# A nanobody at the surface of a plant yippee-like protein

The target was a yippee-like protein from green plants: MGRLFIEYLEGRVYCCAGCHQHIAPHSKLISRQFHSKAGRAYLFGDVVNVALGPEEERLMTTGAHVVRDVTCSRCLKALGWRYERAHEPSQRYKEGKTILERVNVVVVHTAASDGARPPRSGYAIGGDDDSSDDECPV

The starting binder was a 115-residue nanobody: QVQLQESGGGLVQAGGSLRLSCAASGSVIGLGELTWYRQAPGKQREWVATMVTRRLKFYASSVEGRFTLSRDNAKNTVYLQMNSLKPEDTAVYYCNLNYGMKSYWGQGTQVTVSS

In silico complex, binder last:
């Protein structure tokens, strides 16, 4: 299958575990604290290089949602889903955002021109808040 | 297993303030998505506010600007600071925690705002 548009992302990038296509930059990560039946899941504000399936209603622990499955546009690996609508008001913050399941992605660091890396630090574990231990169901 | 305990409710004059607490029991590792609901007698439960992360917070339009969420991870507690209270804020307030593929509810705490 030919590629029409493939976006290249720089820095810390979440890639398809099957083919390493770039899927989302870390700067679009909203939360790493979600869990699905497949384990930990990441909520992103936007993703690239994916194909969307049809709208489906899906009942989740957090209530009924309308979602579209998200697959890698290159290798067709299932990656997660995008929330289209949430029936519960407490869940409407998810609308337009995408779950990527951790088992389906790998994190790589894409070097720009010089290959420089941030220095390691014994106390810099994440980069967001201290809630890396939180567990939110999808 | 996780248990939730709300506290901080009470009787307050209109225009006053209260701070509600929702404490998760045990040595739970972190918190999940915590939501405050309220329910007046004979009415449907109403969504008030949701904390997804320390920085990602959402409020119902009826309370935005008056209510503020915060959390203390050392105590596994989320707070709802309620300012400029109105009689229509009178309700039992419940916290709900979505954590580890399960949903947990507290017993509720009564807030009464007199005119």
């Amino acid at each position: 299958m030919g590629r029409l548009f493939i976006e290249y992302l720089e820095g810390r990038v979440y890639c398809c575990a099957g083919c390493h296509q770039h899927i989302a930059p870390h700067s679009k990560l909203i939360s790493r604290q979600f869990h699905s039946k497949a384990g930990r899941a990441y909520l992103f504000g936007d993703v690239v290089n994916v194909a969307l399936g049809p709208e489906e209603e899906r009942l989740m622990t957090t209530g009924a949602h309308v979602v579209r499955d998200v697959t890698c546009s290159r290798c067709l690996k299932a990656l997660g889903w995008r929330y289209e609508r949430a029936h519960e008001p407490s869940q409407r913050y998810k609308e337009g955002k995408t779950i990527l399941e951790r088992v389906n992605v790998v994190v790589v660091h894409t070097a720009a021109s010089d290959g420089a890396r941030p220095p390691r630090s014994g106390y810099a574990i994440g980069g967001d808040d201290d809630s890396s231990d939180d567990e939110c169901p999808v | 297993q996780v248990q939730l305990q709300e506290s901080g409710g009470g009787l307050v004059q209109a225009g006053g303030s209260l701070r509600l607490s929702c404490a998760a029991s045990g040595s739970v590792i972190g918190l999940g998505e915590l939501t405050w609901y309220r329910q007046a007698p004979g009415k449907q439960r109403e969504w008030v506010a949701t904390m997804v992360t320390r920085r990602l917070k959402f409020y119902a339009s009826s309370v935005e600007g008056r209510f503020t969420l915060s959390r203390d991870n050392a105590k596994n507690t989320v707070y709802l600071q309620m300012n400029s209270l109105k009689p229509e804020d009178t309700a039992v307030y419940y916290c709900n925690l979505n954590y580890g593929m399960k949903s947990y509810w507290g017993q509720g705490t009564q807030v009464t705002v007199s005119s």

The target site brought together a strand-and-loop patch around F34, a loop carrying T61 and T62, a short helical stretch from P89 to Y93, and an acidic tail from S132 to P137. Residues are numbered sequentially along each chain, without an antibody numbering scheme.

Nothing here was measured experimentally; all structures and binding effects were computational predictions. Each mutant was built from and compared with the reference, meaning the best design up to that point.

## CDR1 and CDR2 against the tail and helix

When the binder took on G to M at position 32 in CDR1, the predicted result was a large loss of binding. The glycine had only grazed target E135 and C136, and the mutant had no reliable pose. A long side chain may not have fitted so close to the tail.

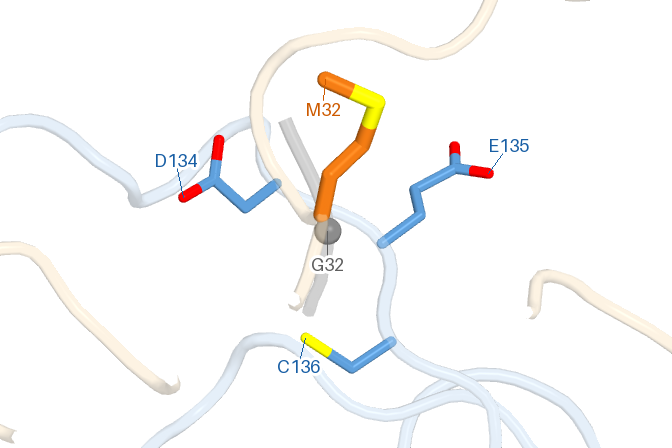
G to M at position 32, laid onto the earlier pose near target D134, E135 and C136, with the old side chain gray, the new one orange and target residues blue. These views use one predicted model apiece and draw its polar contacts as dashes; a bond that most other predictions lack is treated as absent in the text.

The predicted affinity of the mutant with F to W at position 58 in CDR2 came out ahead of the reference. Phenylalanine had packed on target Y93. Tryptophan kept that contact, reached target S90 and R92, and hydrogen-bonded to the backbone of target P89. A broader ring with a hydrogen-bond donor apparently suited the helix, even though binder Y37 lost its bond to target S90. This mutant became the reference.

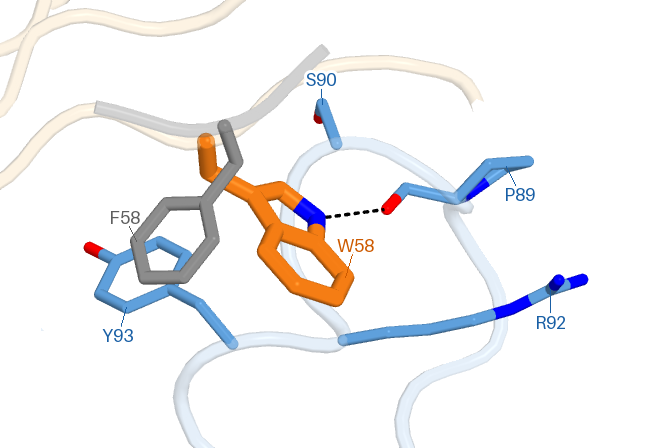
F to W at position 58, with target P89, S90, R92 and Y93.

As a result of R to E at position 54 in CDR2, much predicted affinity was lost. Arginine had only brushed target D129 and D130, yet with glutamate no convincing pose emerged. Placing a negative charge beside these aspartates probably caused repulsion.

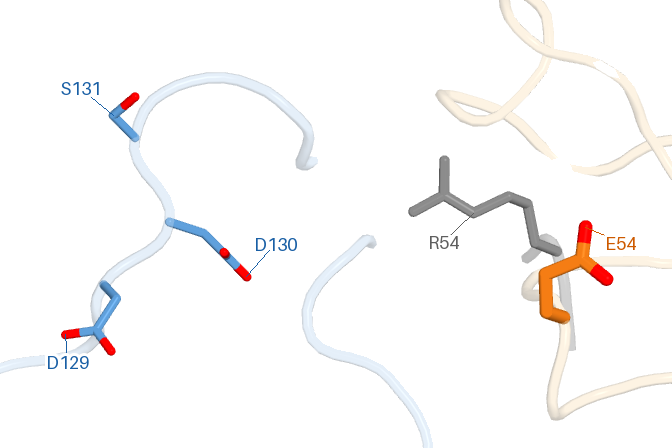
R to E at position 54, with target D129, D130 and S131.

Under I to R at position 29 and E to D at position 33, both in CDR1, the modelled interface became stronger. Arginine packed on target D133, as isoleucine had, and added a salt bridge to it. The shorter aspartate kept the hydrogen bond to target Q91, gave up the one to Y93, and packed on C136. Binder N98 and M101 also gained contacts with target T62 and T61, respectively. The charge pairing made chemical sense, but neither mutation was tested alone. Both were carried forward.

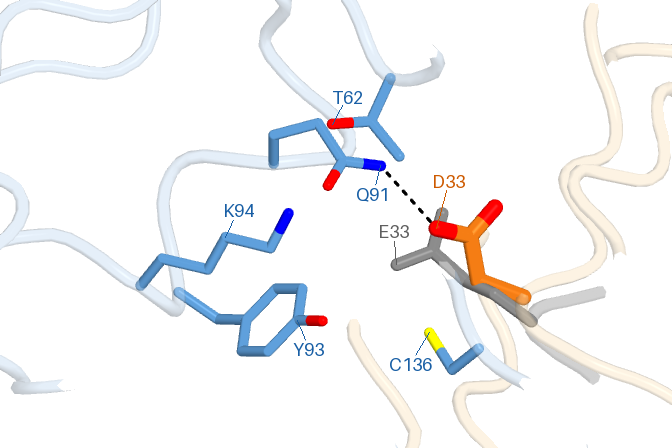
E to D at position 33, with target T62, Q91, Y93, K94 and C136.

The next pair, W to Y at position 58 and S to A at position 103 in CDR3, improved predicted affinity. In this reference, the tryptophan's only steady contact was with target Y93, and tyrosine preserved it. Alanine, like serine, hardly met target T61. These contacts did not explain the gain or show which mutation produced it. The pair entered the reference.

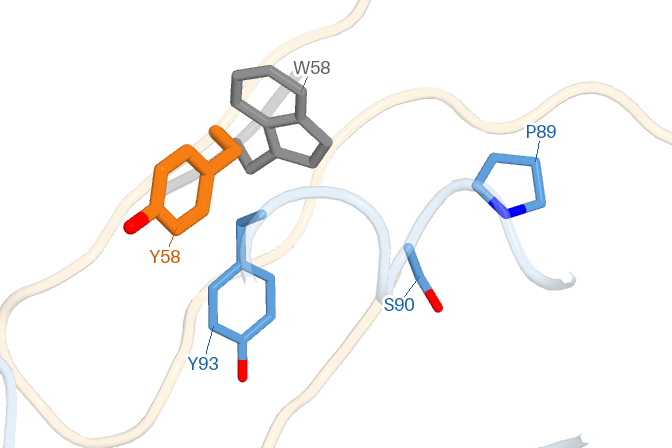
W to Y at position 58, with target P89, S90 and Y93.

Giving the binder G to L at position 32 and K to I at position 102 in CDR3 resulted in a steep loss of predicted binding. The original residues had lain lightly against the target, glycine by E135 and C136 and lysine by T61. The mutant could not be placed with confidence. Crowding at position 32 would match the methionine result, although the isoleucine could also have contributed.

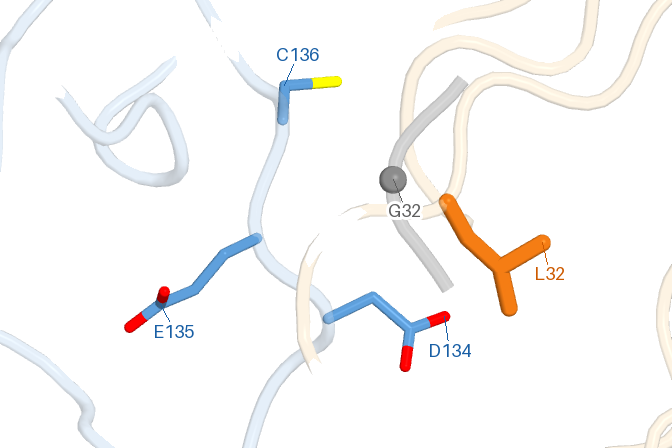
G to L at position 32, with target D134, E135 and C136.

## CDR3 and CDR1 around target E135

The computed affinity of the mutant with G to I at position 100 in CDR3 came out far behind. Glycine had formed a backbone-to-backbone hydrogen bond with target E135, which isoleucine scarcely touched. Binder L31 also lost its backbone bonds to target D134 and E135, and binder R29 lost its salt bridge. The branched side chain seemed to have displaced the tail from both loops.

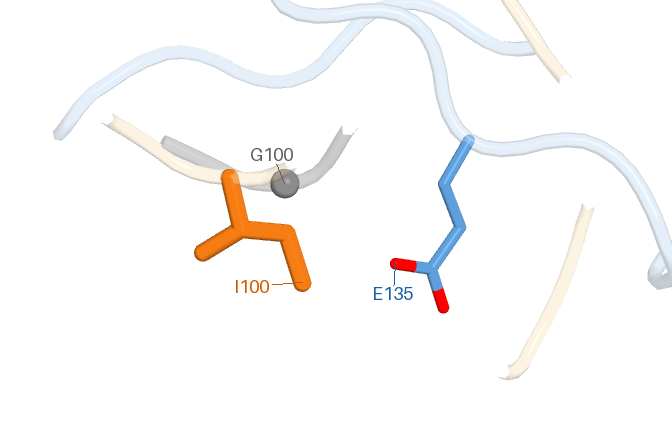
G to I at position 100, with target E135.

With Y to I at position 99 in CDR3, predicted affinity was lost. Tyrosine had packed on target E135, whereas isoleucine made only glancing contact with E135 and P137. Binder T53 came away from target D134, and binder M101 lost its backbone bond to target T61. The flat ring probably supported the tail in a way that a shorter, branched side chain could not.

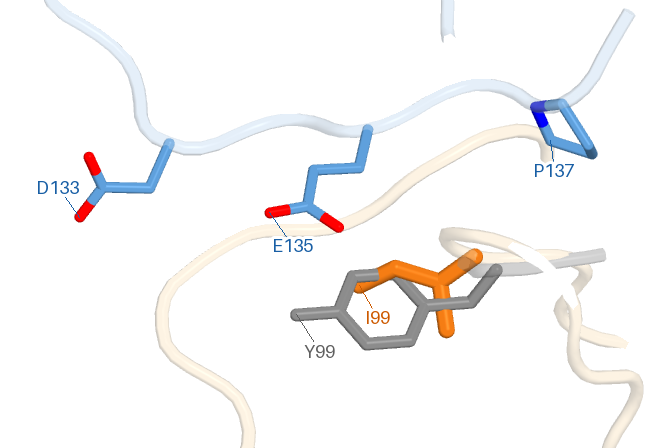
Y to I at position 99, with target D133, E135 and P137.

Under G to A at position 100 and K to Q at position 102, the modelled interface became weaker. Alanine retained the backbone bond to target E135, glutamine stayed as marginal to target T61 as lysine had been, and binder M101 gained packing on target P137. The contacts offered no clear explanation. Even a methyl group might have strained the loop at position 100, but removing the lysine's charge could also have mattered.

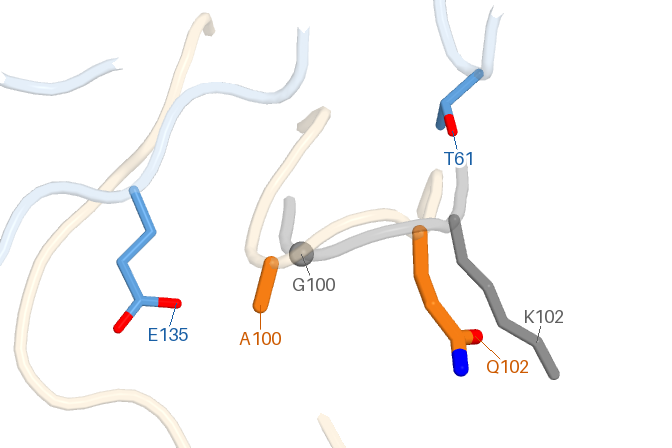
G to A at position 100 and K to Q at position 102, with target T61 and E135.

The mutation A to Y at position 103 sharply weakened predicted affinity. Alanine had only skimmed target T61, and tyrosine left the complex without a dependable pose. Since serine and alanine had both been accommodated, the large ring may have crowded the target loop or changed the shape of CDR3.

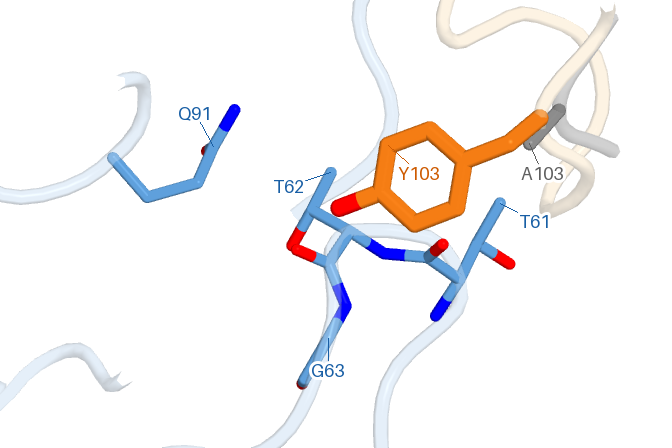
A to Y at position 103, laid onto the earlier pose near target T61, T62, G63 and Q91.

When the binder took on G to R at position 32, the result was a large predicted loss of binding. Glycine's faint contact with target E135 and C136 gave way to no trustworthy pose. A positive charge might have been expected to suit the acidic tail, but arginine fared as methionine and leucine had. That pointed to limited space, or to a backbone shape that needed glycine.

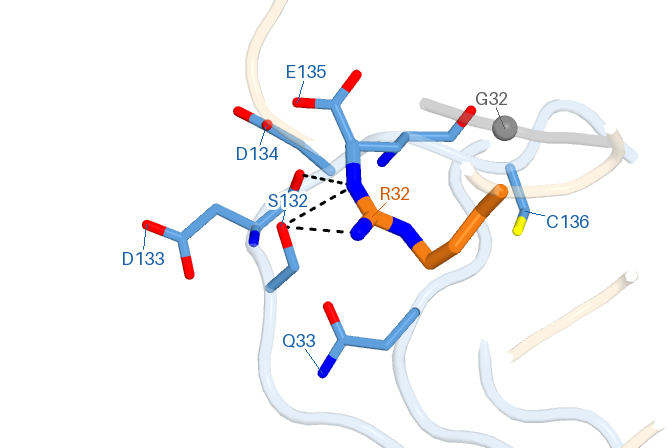
G to R at position 32, with target Q33 and the tail from S132 to C136.

The predicted affinity of the mutant combining Y to I at position 99 with G to A at position 100 came out far behind the reference. The original residues had held target E135 through ring packing and a backbone bond. Each mutation had appeared in an earlier mutant that still docked, but together they gave no reliable pose. Altering these neighbors at once probably left E135 with too little support.

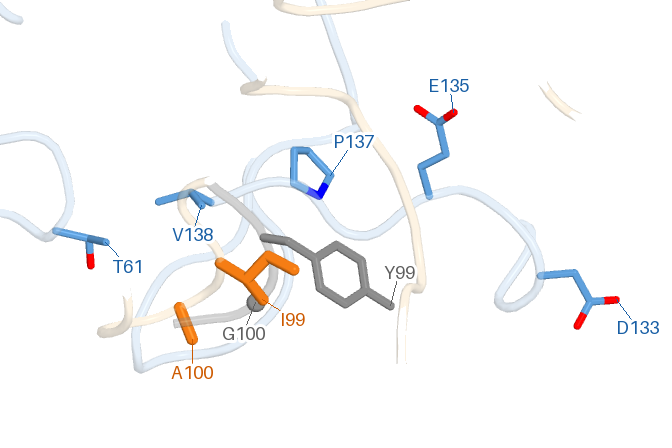
Y to I at position 99 and G to A at position 100, with target T61, D133, E135, P137 and V138.

## The loops around target D133 and D134

As a result of R to Y at position 54 and Y to S at position 99, computed affinity was lost. In this reference, R54 formed a salt bridge with target D134; tyrosine instead hydrogen-bonded to the backbone of target D129. Serine gave up the packing on target E135 and just reached P137. Binder R29, L31 and T53 also lost tail contacts. Removing either the positive charge or the ring could have loosened the tail.

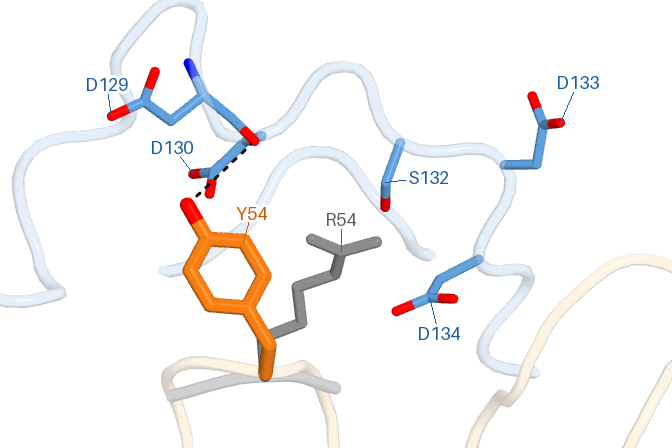
R to Y at position 54, with target D129, D130, S132, D133 and D134.

Under G to K at position 30 in CDR1, the predicted interface became weaker. Glycine had barely met target D133 and D134, while lysine packed along S132 to E135 and hydrogen-bonded to the S132 backbone. However, binder R29 lost its salt bridge, binder L31 its backbone bond to target D134, and binder D33 its packing on target C136. The new contacts apparently came at the cost of a better arrangement of the tail.

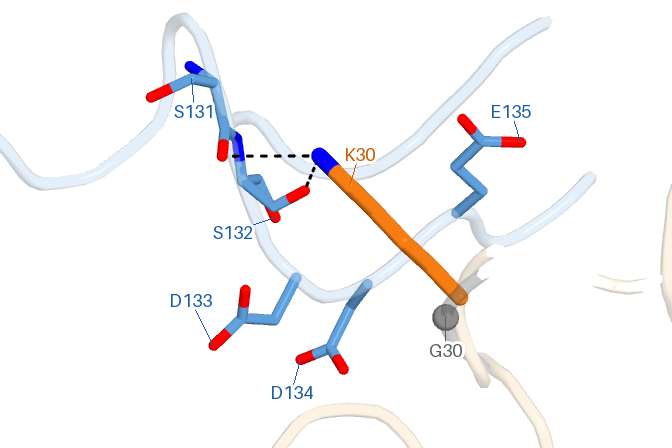
G to K at position 30, with the target tail from S131 to E135.

The pair G to S at position 30 and Y to D at position 99 weakened predicted affinity. Serine went beyond glycine's light touch, packing on target D134 and bonding to the E135 backbone. Aspartate lost the ring's packing on E135 and put a negative charge near the acidic tail. The salt bridge from binder R29 and the backbone bond from binder L31 to target E135 disappeared. Either mutation could have been responsible.

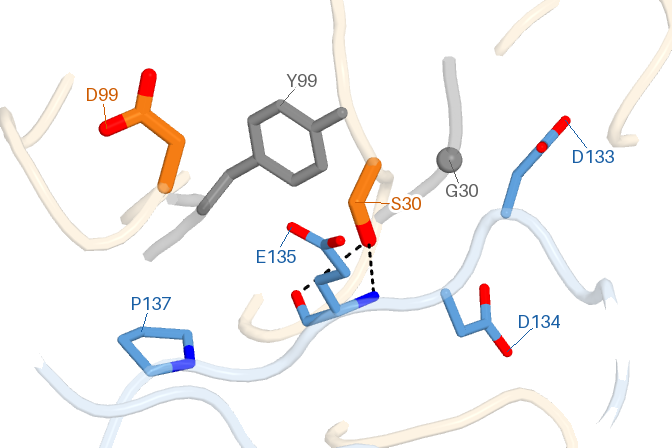
G to S at position 30 and Y to D at position 99, with target D133, D134, E135 and P137.

Giving the binder T to I at position 53 in CDR2 and Y to N at position 99 resulted in a severe loss of predicted binding. Threonine had packed on target Q33 and D134, and tyrosine on E135; the mutant had no credible pose. Isoleucine may have suited these polar neighbors poorly, but its effect could not be separated from the loss of the ring.

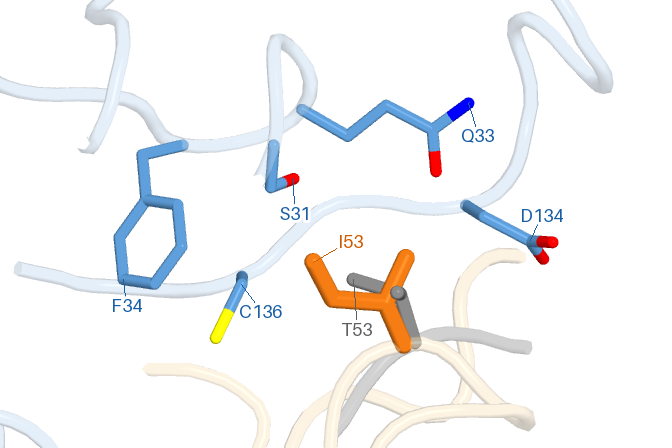
T to I at position 53, with target S31, Q33, F34, D134 and C136.

The modelled affinity of the mutant with G to T at position 30 and Y to K at position 99 came out far behind. Unlike glycine, threonine packed on target D133 and bonded to its backbone. Lysine left target E135 and found no lasting partner, despite its complementary charge. Binder R29, L31 and D33 lost the same contacts as with lysine at position 30, suggesting again that a side chain there shifted the tail, although both mutations may have contributed.

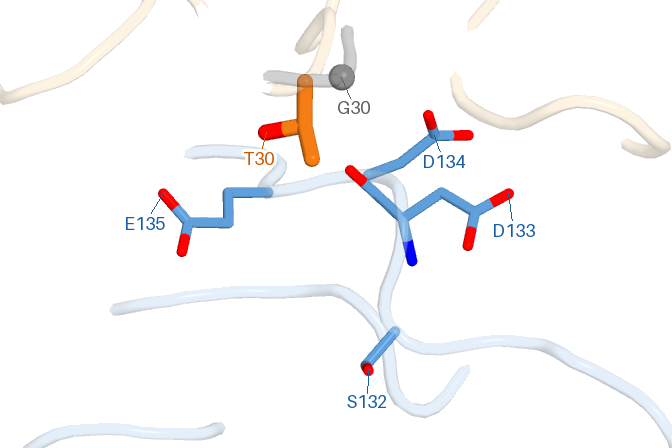
G to T at position 30, with target S132, D133, D134 and E135.

With L to Y at position 31 in CDR1 and L to F at position 56 in CDR2, much predicted affinity was lost. Binder L31 had bonded through its backbone to target D134 and E135, while binder L56 had packed on target I30. No pose could be assigned with confidence. Either larger ring might have disturbed the fit.

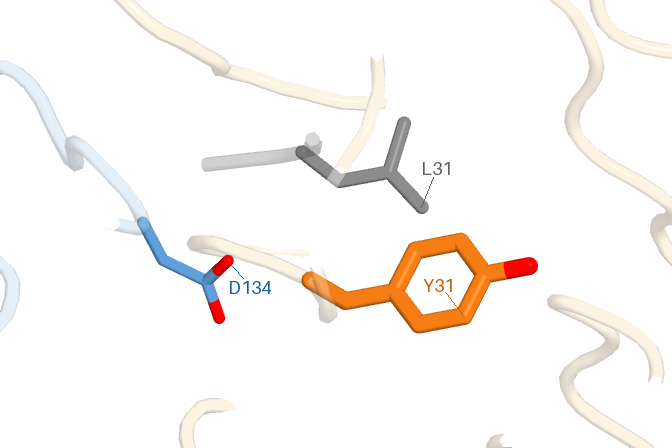
L to Y at position 31, with target D134.

## What this target wants from a binder

The best design carried I to R at position 29, E to D at position 33, F to Y at position 58 (by way of W), and S to A at position 103. Its predicted binding was far better than that of the starting nanobody, and its interface was modelled with confidence.

Its sequence was: QVQLQESGGGLVQAGGSLRLSCAASGSVRGLGDLTWYRQAPGKQREWVATMVTRRLKYYASSVEGRFTLSRDNAKNTVYLQMNSLKPEDTAVYYCNLNYGMKAYWGQGTQVTVSS

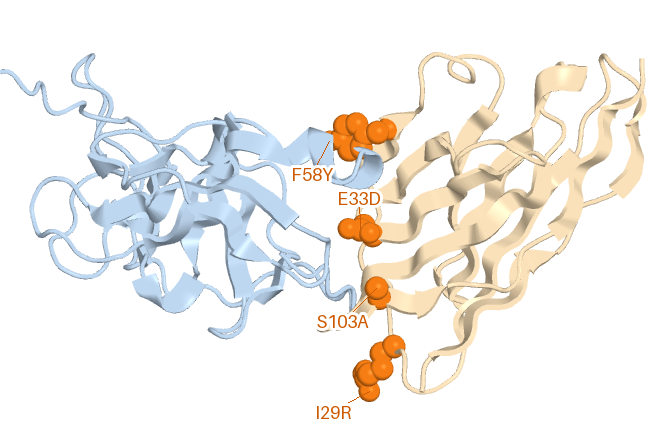
The whole final complex, with the target pale blue, the binder pale orange and the side chains that differ from the start as orange spheres.

The predictions favored holding the acidic tail through both backbone bonds and charge. Binder L31 and G100 bonded to the target's D134–E135 segment through their backbones, and the ring of binder Y99 packed on E135. Binder R29 paired with target D133, while binder R54 and framework R71 paired with target D134.

At the helix, they favored an aromatic residue at binder position 58 against target Y93, with framework W47 packing on target P89 and S90 and a short acid at position 33 bonding to target Q91. Binder V52 and L56 supplied hydrophobic contacts to target F34 and I30, respectively, and binder N98 and M101 held the target's T61–T62 loop.

The predictions argued for keeping glycine at binder positions 30, 32 and 100, tyrosine at 99 and a small residue at 103, and for avoiding negative charge at 54. Above all, they disfavored side chains that added contacts of their own while disrupting the backbone bonds and salt bridges along the tail.